Target, an MmcQ-like protein: MDIEQARELCLSLPQVEESFPFDDVTLVMKVAGKMFALIPLDSEKKVIALKCDPDRSEHLRMHYEGITGAFHMNKRHWNSVALDSDAPADLIARLIRHSYALVVSKLPKYIRTQPPFDGVQEEQLV

Starting antibody Fv, with heavy (HC) and light (LC) chains each numbered sequentially: VH: QVQLVQSGAEVKKPGASVKVSCKASGYNFIYLVLNWVRQATGQGLEWMGWMLLLFDLTGYAQKFQGRVTMTRNTSISTAYMELSSLRSEDTAVYYCARLLRPLRGYPPKYKTVWGQGTTVTVSS VL: QSVLTQPPSVSAAPGQKVTISCSGSSSNIGSNDVYWYQQLPGTAPKLLIYSNNKRPSGIPDRFSGSKSGTSATLGITGLQTGDEADYYCGTTEGRNGLGWVFGGGTKLTVL

Modelled complex:
């Protein structure tokens, strides 16, 4: 998977917006104003930072060289996922959806029970 | 060299369906985001939807929601657009296209490519 | 009816300059980059301008683009008879930028 495919997949999810809120080189994906993905465009290693359930994060880091704790972020809740590593594209896609679903699950009930969020389910990773 | 080659012209009756194919060559098919765009004779371009081929995901223009289905067969590098409940207003040339949408500040890694078009005529 | 508004036709003599306008809204041109396509008679569209004002390789610099607010402009200088074509603006809709919208097209006649 490359950066463009990761970007397109993020943008395909309901109500996702892309922006550069911190600098000119860190692409951030938000849903309802909340970050669920960050893509550093200037790094030599192509990665996407994603939210993940803490217990699943630890399991993923133990099984994939391409999945590590996110630098400068809460490592308990954020992973850095290498786009061109031992992590297969299907897994990376599920991790993107999982991060999105985690953020949607914490939205106020009057938002997350309405279209387009009313069909969002937590993605199974293992 | 990247090419998109579409299926031949179709003549259909109102109420029928049409399935247009788009075969990609010269690059890795699954990494495409394909768009379908139609053009009635003497009219402008009308976007129908996109397909993210790697993940079998689609997004349809509201006008075509419920009548359009986009699919793929990765083993033969071919995408499909099916339009049901045809009307005379659906008479048009149908294009598949890889439309360039580069990231800010980065050179594009691919070029815009249009298929040659498929003429669909809906007449009684 | 097209989402983006273009004049239906423009004309000028060889060697002259024309501009083609494209008017949209805050949710399309105001939020996203503008693209221009040239369609010669009987052919598929061809990318002419991307990212508001950039030219693909092989497009001469007499073609230019600009964007201001919710409007965009294609400029063509040194008109040639081979420039006689339909011209379309296009952009993406909303902040996610995935859905495309197009103008109704402008027929350029070179007299």

All structures and effects on binding were computed predictions, and none was measured.

## Mutant 1

The HC D56→G, HC P102→G mutant was predicted to lose affinity relative to the start, which remained the working design. HC D56 had made no consistent contact, and HC P102 had only grazed target R7, so contacts did not explain the loss. Two glycines may have made CDR-H2 and CDR-H3 too flexible.

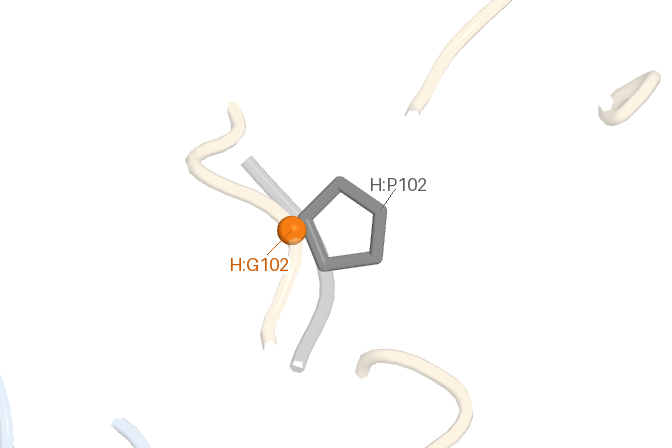
HC P102→G, with no target residue near enough to draw; close-ups show old side chains in gray, new ones in orange and target residues in blue. Throughout, dashed lines are the polar contacts of just the one model drawn; some don't hold up in repeat predictions, and the text doesn't count them.

## Mutant 2

HC R101→W with LC L98→Y left the antibody a weaker predicted binder, and neither was kept. HC R101 had formed a salt bridge with target E8 and a backbone hydrogen bond to target R7, while LC L98 had rested against target L11 and S12. The mutant could not be placed reliably, perhaps because of the lost charge or the bulk of two new aromatics.

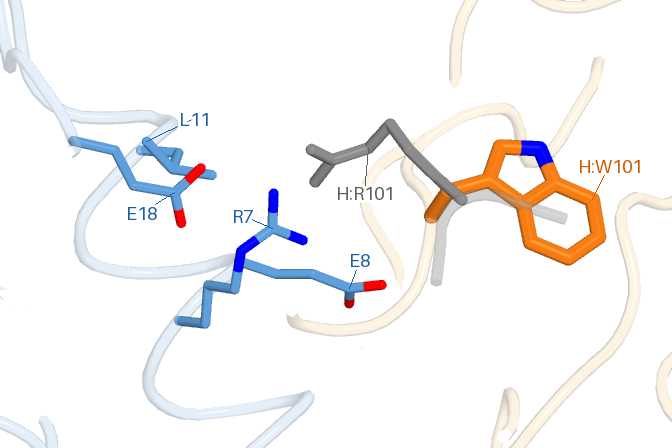
HC R101→W with target R7, E8, L11 and E18.

## Mutant 3

With HC F55→Y and HC R101→D in place, the modelled antibody underperformed the working design and was set aside. HC F55 had lain against target M1, L9 and A93, a nonpolar patch that may disfavor a hydroxyl. Aspartate at HC 101 could have complemented target R7, but would probably repel target E8, the former salt-bridge partner.

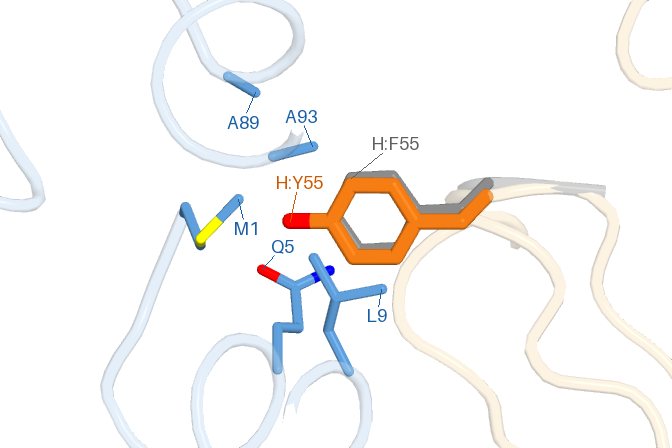
HC F55→Y overlaid on the earlier pose, with target M1, L9 and A93.

## Mutant 4

The HC Y31→S mutant was predicted to roughly keep the affinity of the working design and was not adopted. The CDR-H1 tyrosine had packed against target Q5, which serine scarcely reached. Elsewhere, LC R95 gained a hydrogen bond to target Q15 and LC N96 met target L11, possibly offsetting the loss.

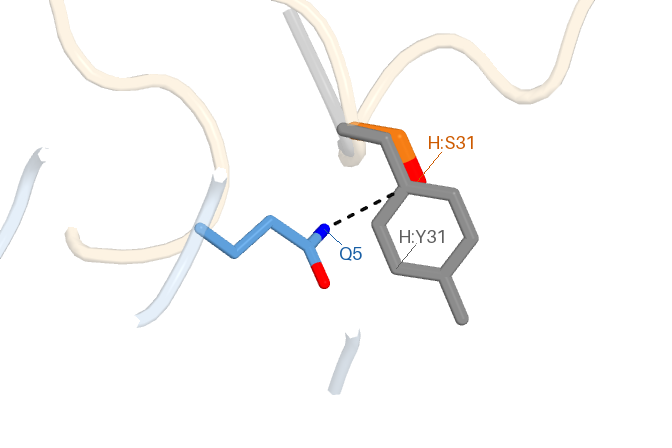
HC Y31→S beside target Q5.

## Mutant 5

HC L54→Y with LC L98→I made the antibody a far stronger predicted binder, and this became the working design. In CDR-H2, leucine had only brushed target Q5, whereas tyrosine lay against target M1, Q5 and A89. LC I98 retained the contacts with target L11 and S12. In addition, HC Y31 reached target D2, HC F55 reached target Q5, and LC N96 formed a backbone-to-backbone hydrogen bond with target V16. The ring's broader coverage was a plausible cause, although neither mutation was tried alone.

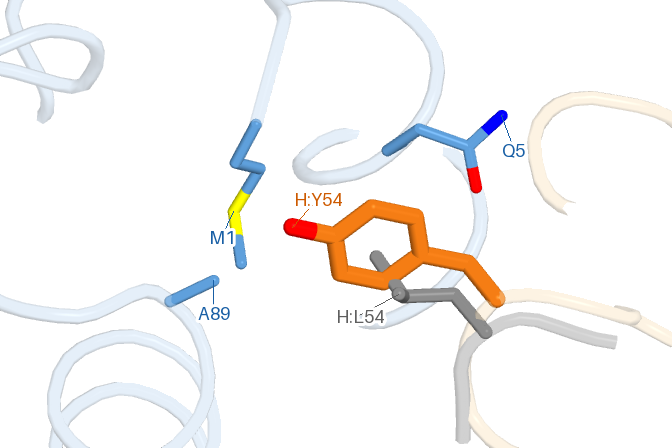
HC L54→Y with target M1, Q5 and A89.

## Mutant 6

With HC Y106→N in place, predicted binding fell far below that of the working design, so tyrosine was retained. This CDR-H3 ring had packed against target L41. The smaller, polar asparagine gave no dependable binding geometry, suggesting a need for a large side chain with nonpolar surface.

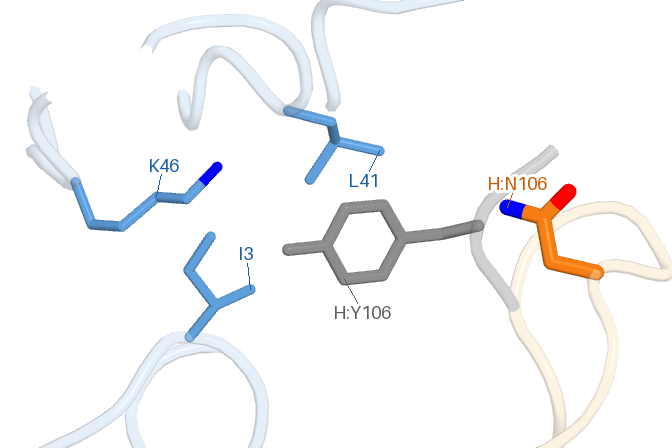
HC Y106→N overlaid on the earlier pose, with target I3, L41 and K46.

## Mutant 7

The HC R104→L, LC R95→V, LC N96→D mutant was expected to lose much affinity and was dropped. HC R104 had leaned on target F20. In CDR-L3, LC R95 had formed a salt bridge with target E17 and a hydrogen bond to target Q15, while LC N96 had bonded to the backbone of target L11 and V16. Valine could replace neither polar interaction of arginine, and aspartate probably added an unfavorable charge near target E17.

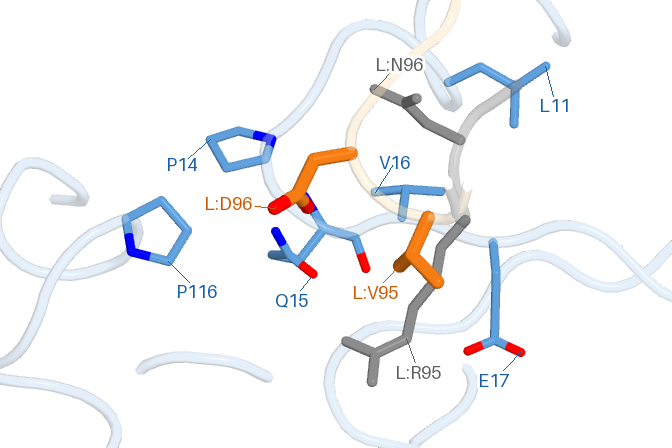
LC R95→V and LC N96→D overlaid on the earlier pose, with target L11, Q15, V16 and E17.

## Mutant 8

HC L57→H, HC R104→L and LC R95→Y left a far weaker predicted binder, which was not carried forward. HC L57 had made only glancing contact with target L9, S12 and R97. The arginines facing target F20 and E17 were again removed together, so their loss was a likely cause, but their shares could not be separated.

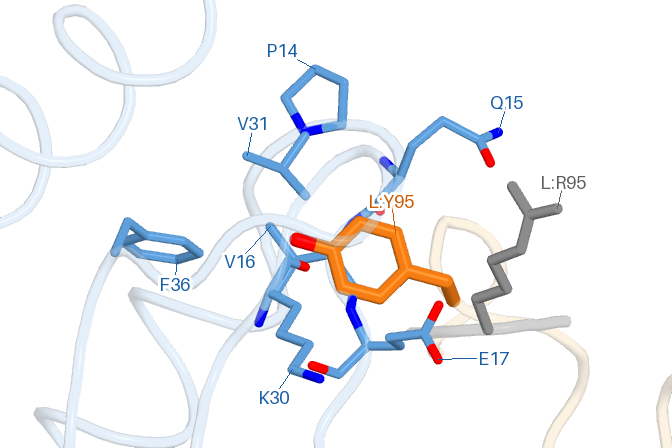
LC R95→Y overlaid on the earlier pose, with target Q15, V16 and E17.

## Mutant 9

With HC R101→G, HC Y110→V and LC R95→G, the modelled antibody fell well short of the working design, which stood. The glycines removed the side chains that had paired with target E8 and E17, and may also have loosened both loops. HC Y110 had no persistent target contact at this stage, though a structural role remained possible.

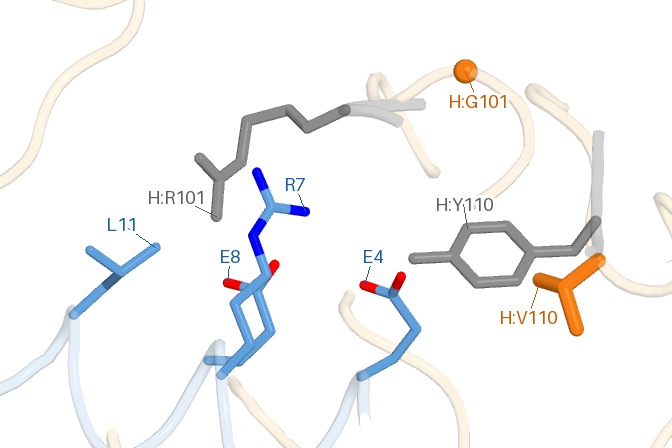
HC R101→G and HC Y110→V overlaid on the earlier pose, with target E4, R7, E8 and L11.

## Mutant 10

The HC Y54→N, HC F55→Q, HC R104→E mutant showed a large computed loss of affinity and was discarded. The two CDR-H2 rings had together covered target M1, Q5, L9, A89 and A93, a mostly nonpolar surface that amides would probably suit poorly. Glutamate also reversed the charge of the residue beside target F20.

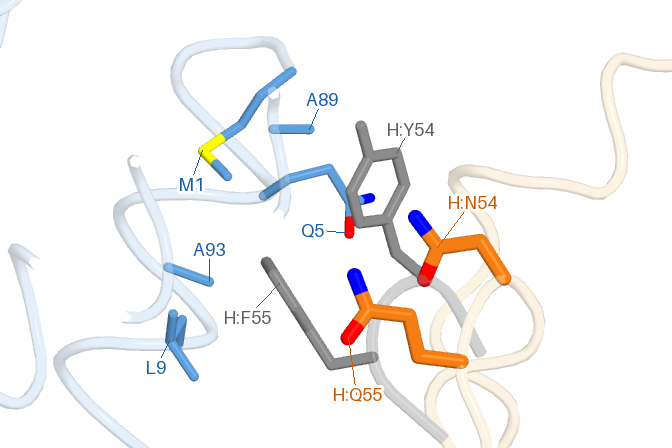
HC Y54→N and HC F55→Q overlaid on the earlier pose, with target M1, Q5, L9, A89 and A93.

## Mutant 11

HC W50→S left the antibody a stronger predicted binder and entered the working design. Tryptophan had packed against target S12, whereas serine made no lasting contact, and the antibody shifted on the target. HC Y27 gained a hydrogen bond to target Q5, and HC I30 met target A89 and D90. HC Y31, L52 and Y54 lost their packing with target D2, E8 and M1, respectively. The benefit presumably came from this repositioning.

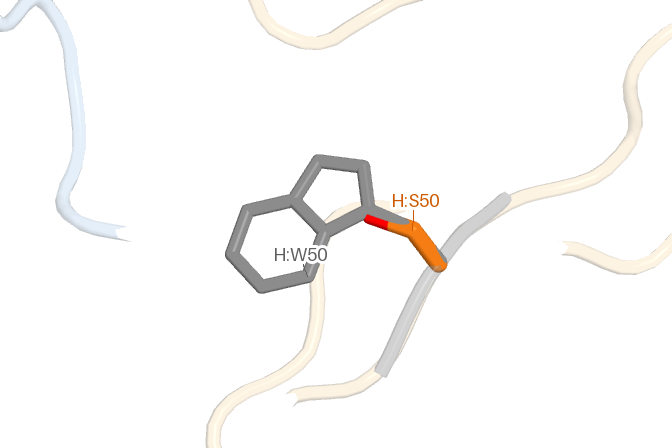
HC W50→S, with the previous antibody overlaid on the new pose and no target residue near enough to draw.

## Mutant 12

With HC Y54→K, HC P102→Y and HC K109→R, the antibody was predicted to underperform the working design by a wide margin and was not kept. HC Y54 had packed against and hydrogen-bonded to target D90. HC K109 had formed a salt bridge with target D2 and a backbone hydrogen bond to target E4, while HC P102 had skimmed target R7. Although both new basic residues could in principle pair with acids, no reliable complex emerged. Losing the ring at HC 54 or the rigidity of proline may have outweighed any such pairing.

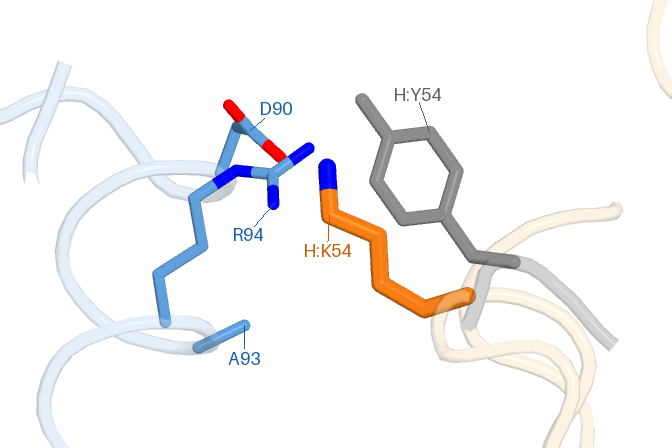
HC Y54→K overlaid on the earlier pose, with target D90, A93 and R94.

## Mutant 13

The HC V33→I, HC S50→W, LC I98→L mutant was predicted to gain greatly in affinity and became the working design. HC I33 kept valine's packing against target E8 and added a backbone hydrogen bond to it. The other mutations restored starting residues, with HC W50 against target S12 and LC L98 against target L11. HC L32 gained contact with target Q5, and HC Y54 reached target L9 and the backbone of target D90. The contacts that HC Y27 and I30 had acquired were lost. The larger isoleucine may have reseated CDR-H1, but its effect was not isolated.

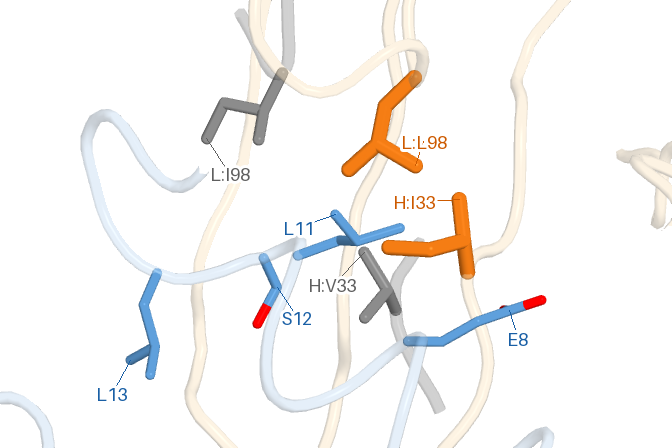
HC V33→I and LC I98→L with target E8, L11, S12 and L13.

## Mutant 14

HC L32→H with HC R98→K left an about equally good predicted binder, and the working design was unchanged. Histidine kept the packing against target Q5 and added hydrogen bonds to target Q5 and E8. Lysine preserved the salt bridge with target E8, and HC R101 gained one to the same residue. However, HC Y110 lost its hydrogen bond and packing with target Q5, so gains and losses may have cancelled.

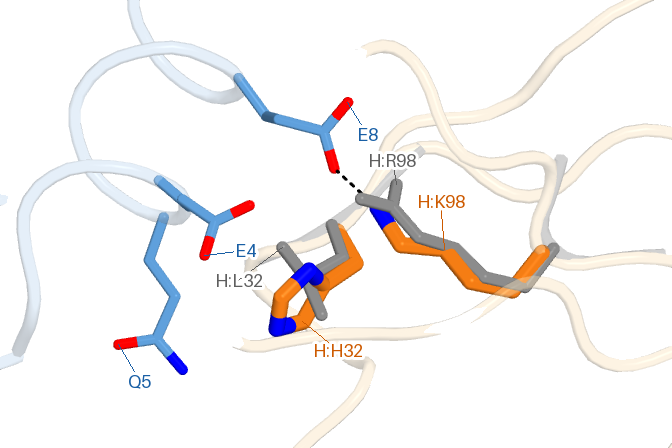
HC L32→H and HC R98→K with target E4, Q5 and E8.

## Final design and target preferences

Mutant 13 ranked best overall: VH: QVQLVQSGAEVKKPGASVKVSCKASGYNFIYLILNWVRQATGQGLEWMGWMLLYFDLTGYAQKFQGRVTMTRNTSISTAYMELSSLRSEDTAVYYCARLLRPLRGYPPKYKTVWGQGTTVTVSS VL: QSVLTQPPSVSAAPGQKVTISCSGSSSNIGSNDVYWYQQLPGTAPKLLIYSNNKRPSGIPDRFSGSKSGTSATLGITGLQTGDEADYYCGTTEGRNGLGWVFGGGTKLTVL

It differed from the start only by HC V33→I and HC L54→Y, yet was predicted to bind far better.

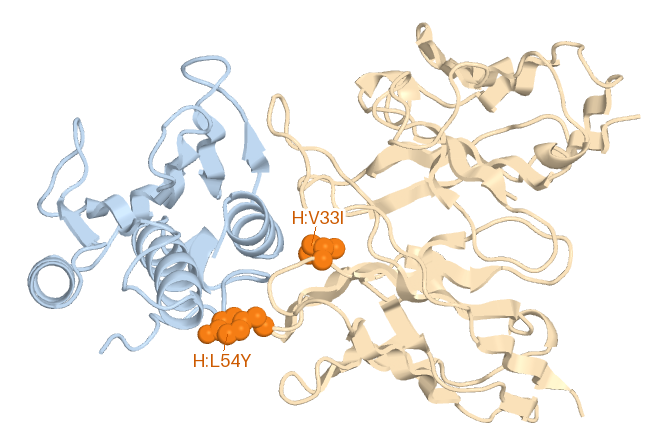
The final complex, with the target in pale blue, the antibody in pale orange and side chains that differ from the start as orange spheres.

The predictions favored broad hydrophobic coverage of the target's helices, with aromatics at HC 54 and 55 over target L9 and A93, isoleucine at HC 33 against target E8, and tyrosine at HC 106, which finally lay on target I3 and E4. They also favored basic side chains opposite the target's acids: HC R98, R101, R104 and K109 paired with target E8, E18, D24 and D2, respectively, and LC R95 with target E17. Support for most positions came from combined mutations and modelled contacts.

HC 31, 32 and 50 tolerated the changes tried, as did HC 98 and LC 98 when these were conservative. The predictions disfavored asparagine at HC 106, along with combinations that put nonaromatic polar residues at HC 54 or 55, replaced HC P102, or removed arginine from HC 101, HC 104 or LC 95.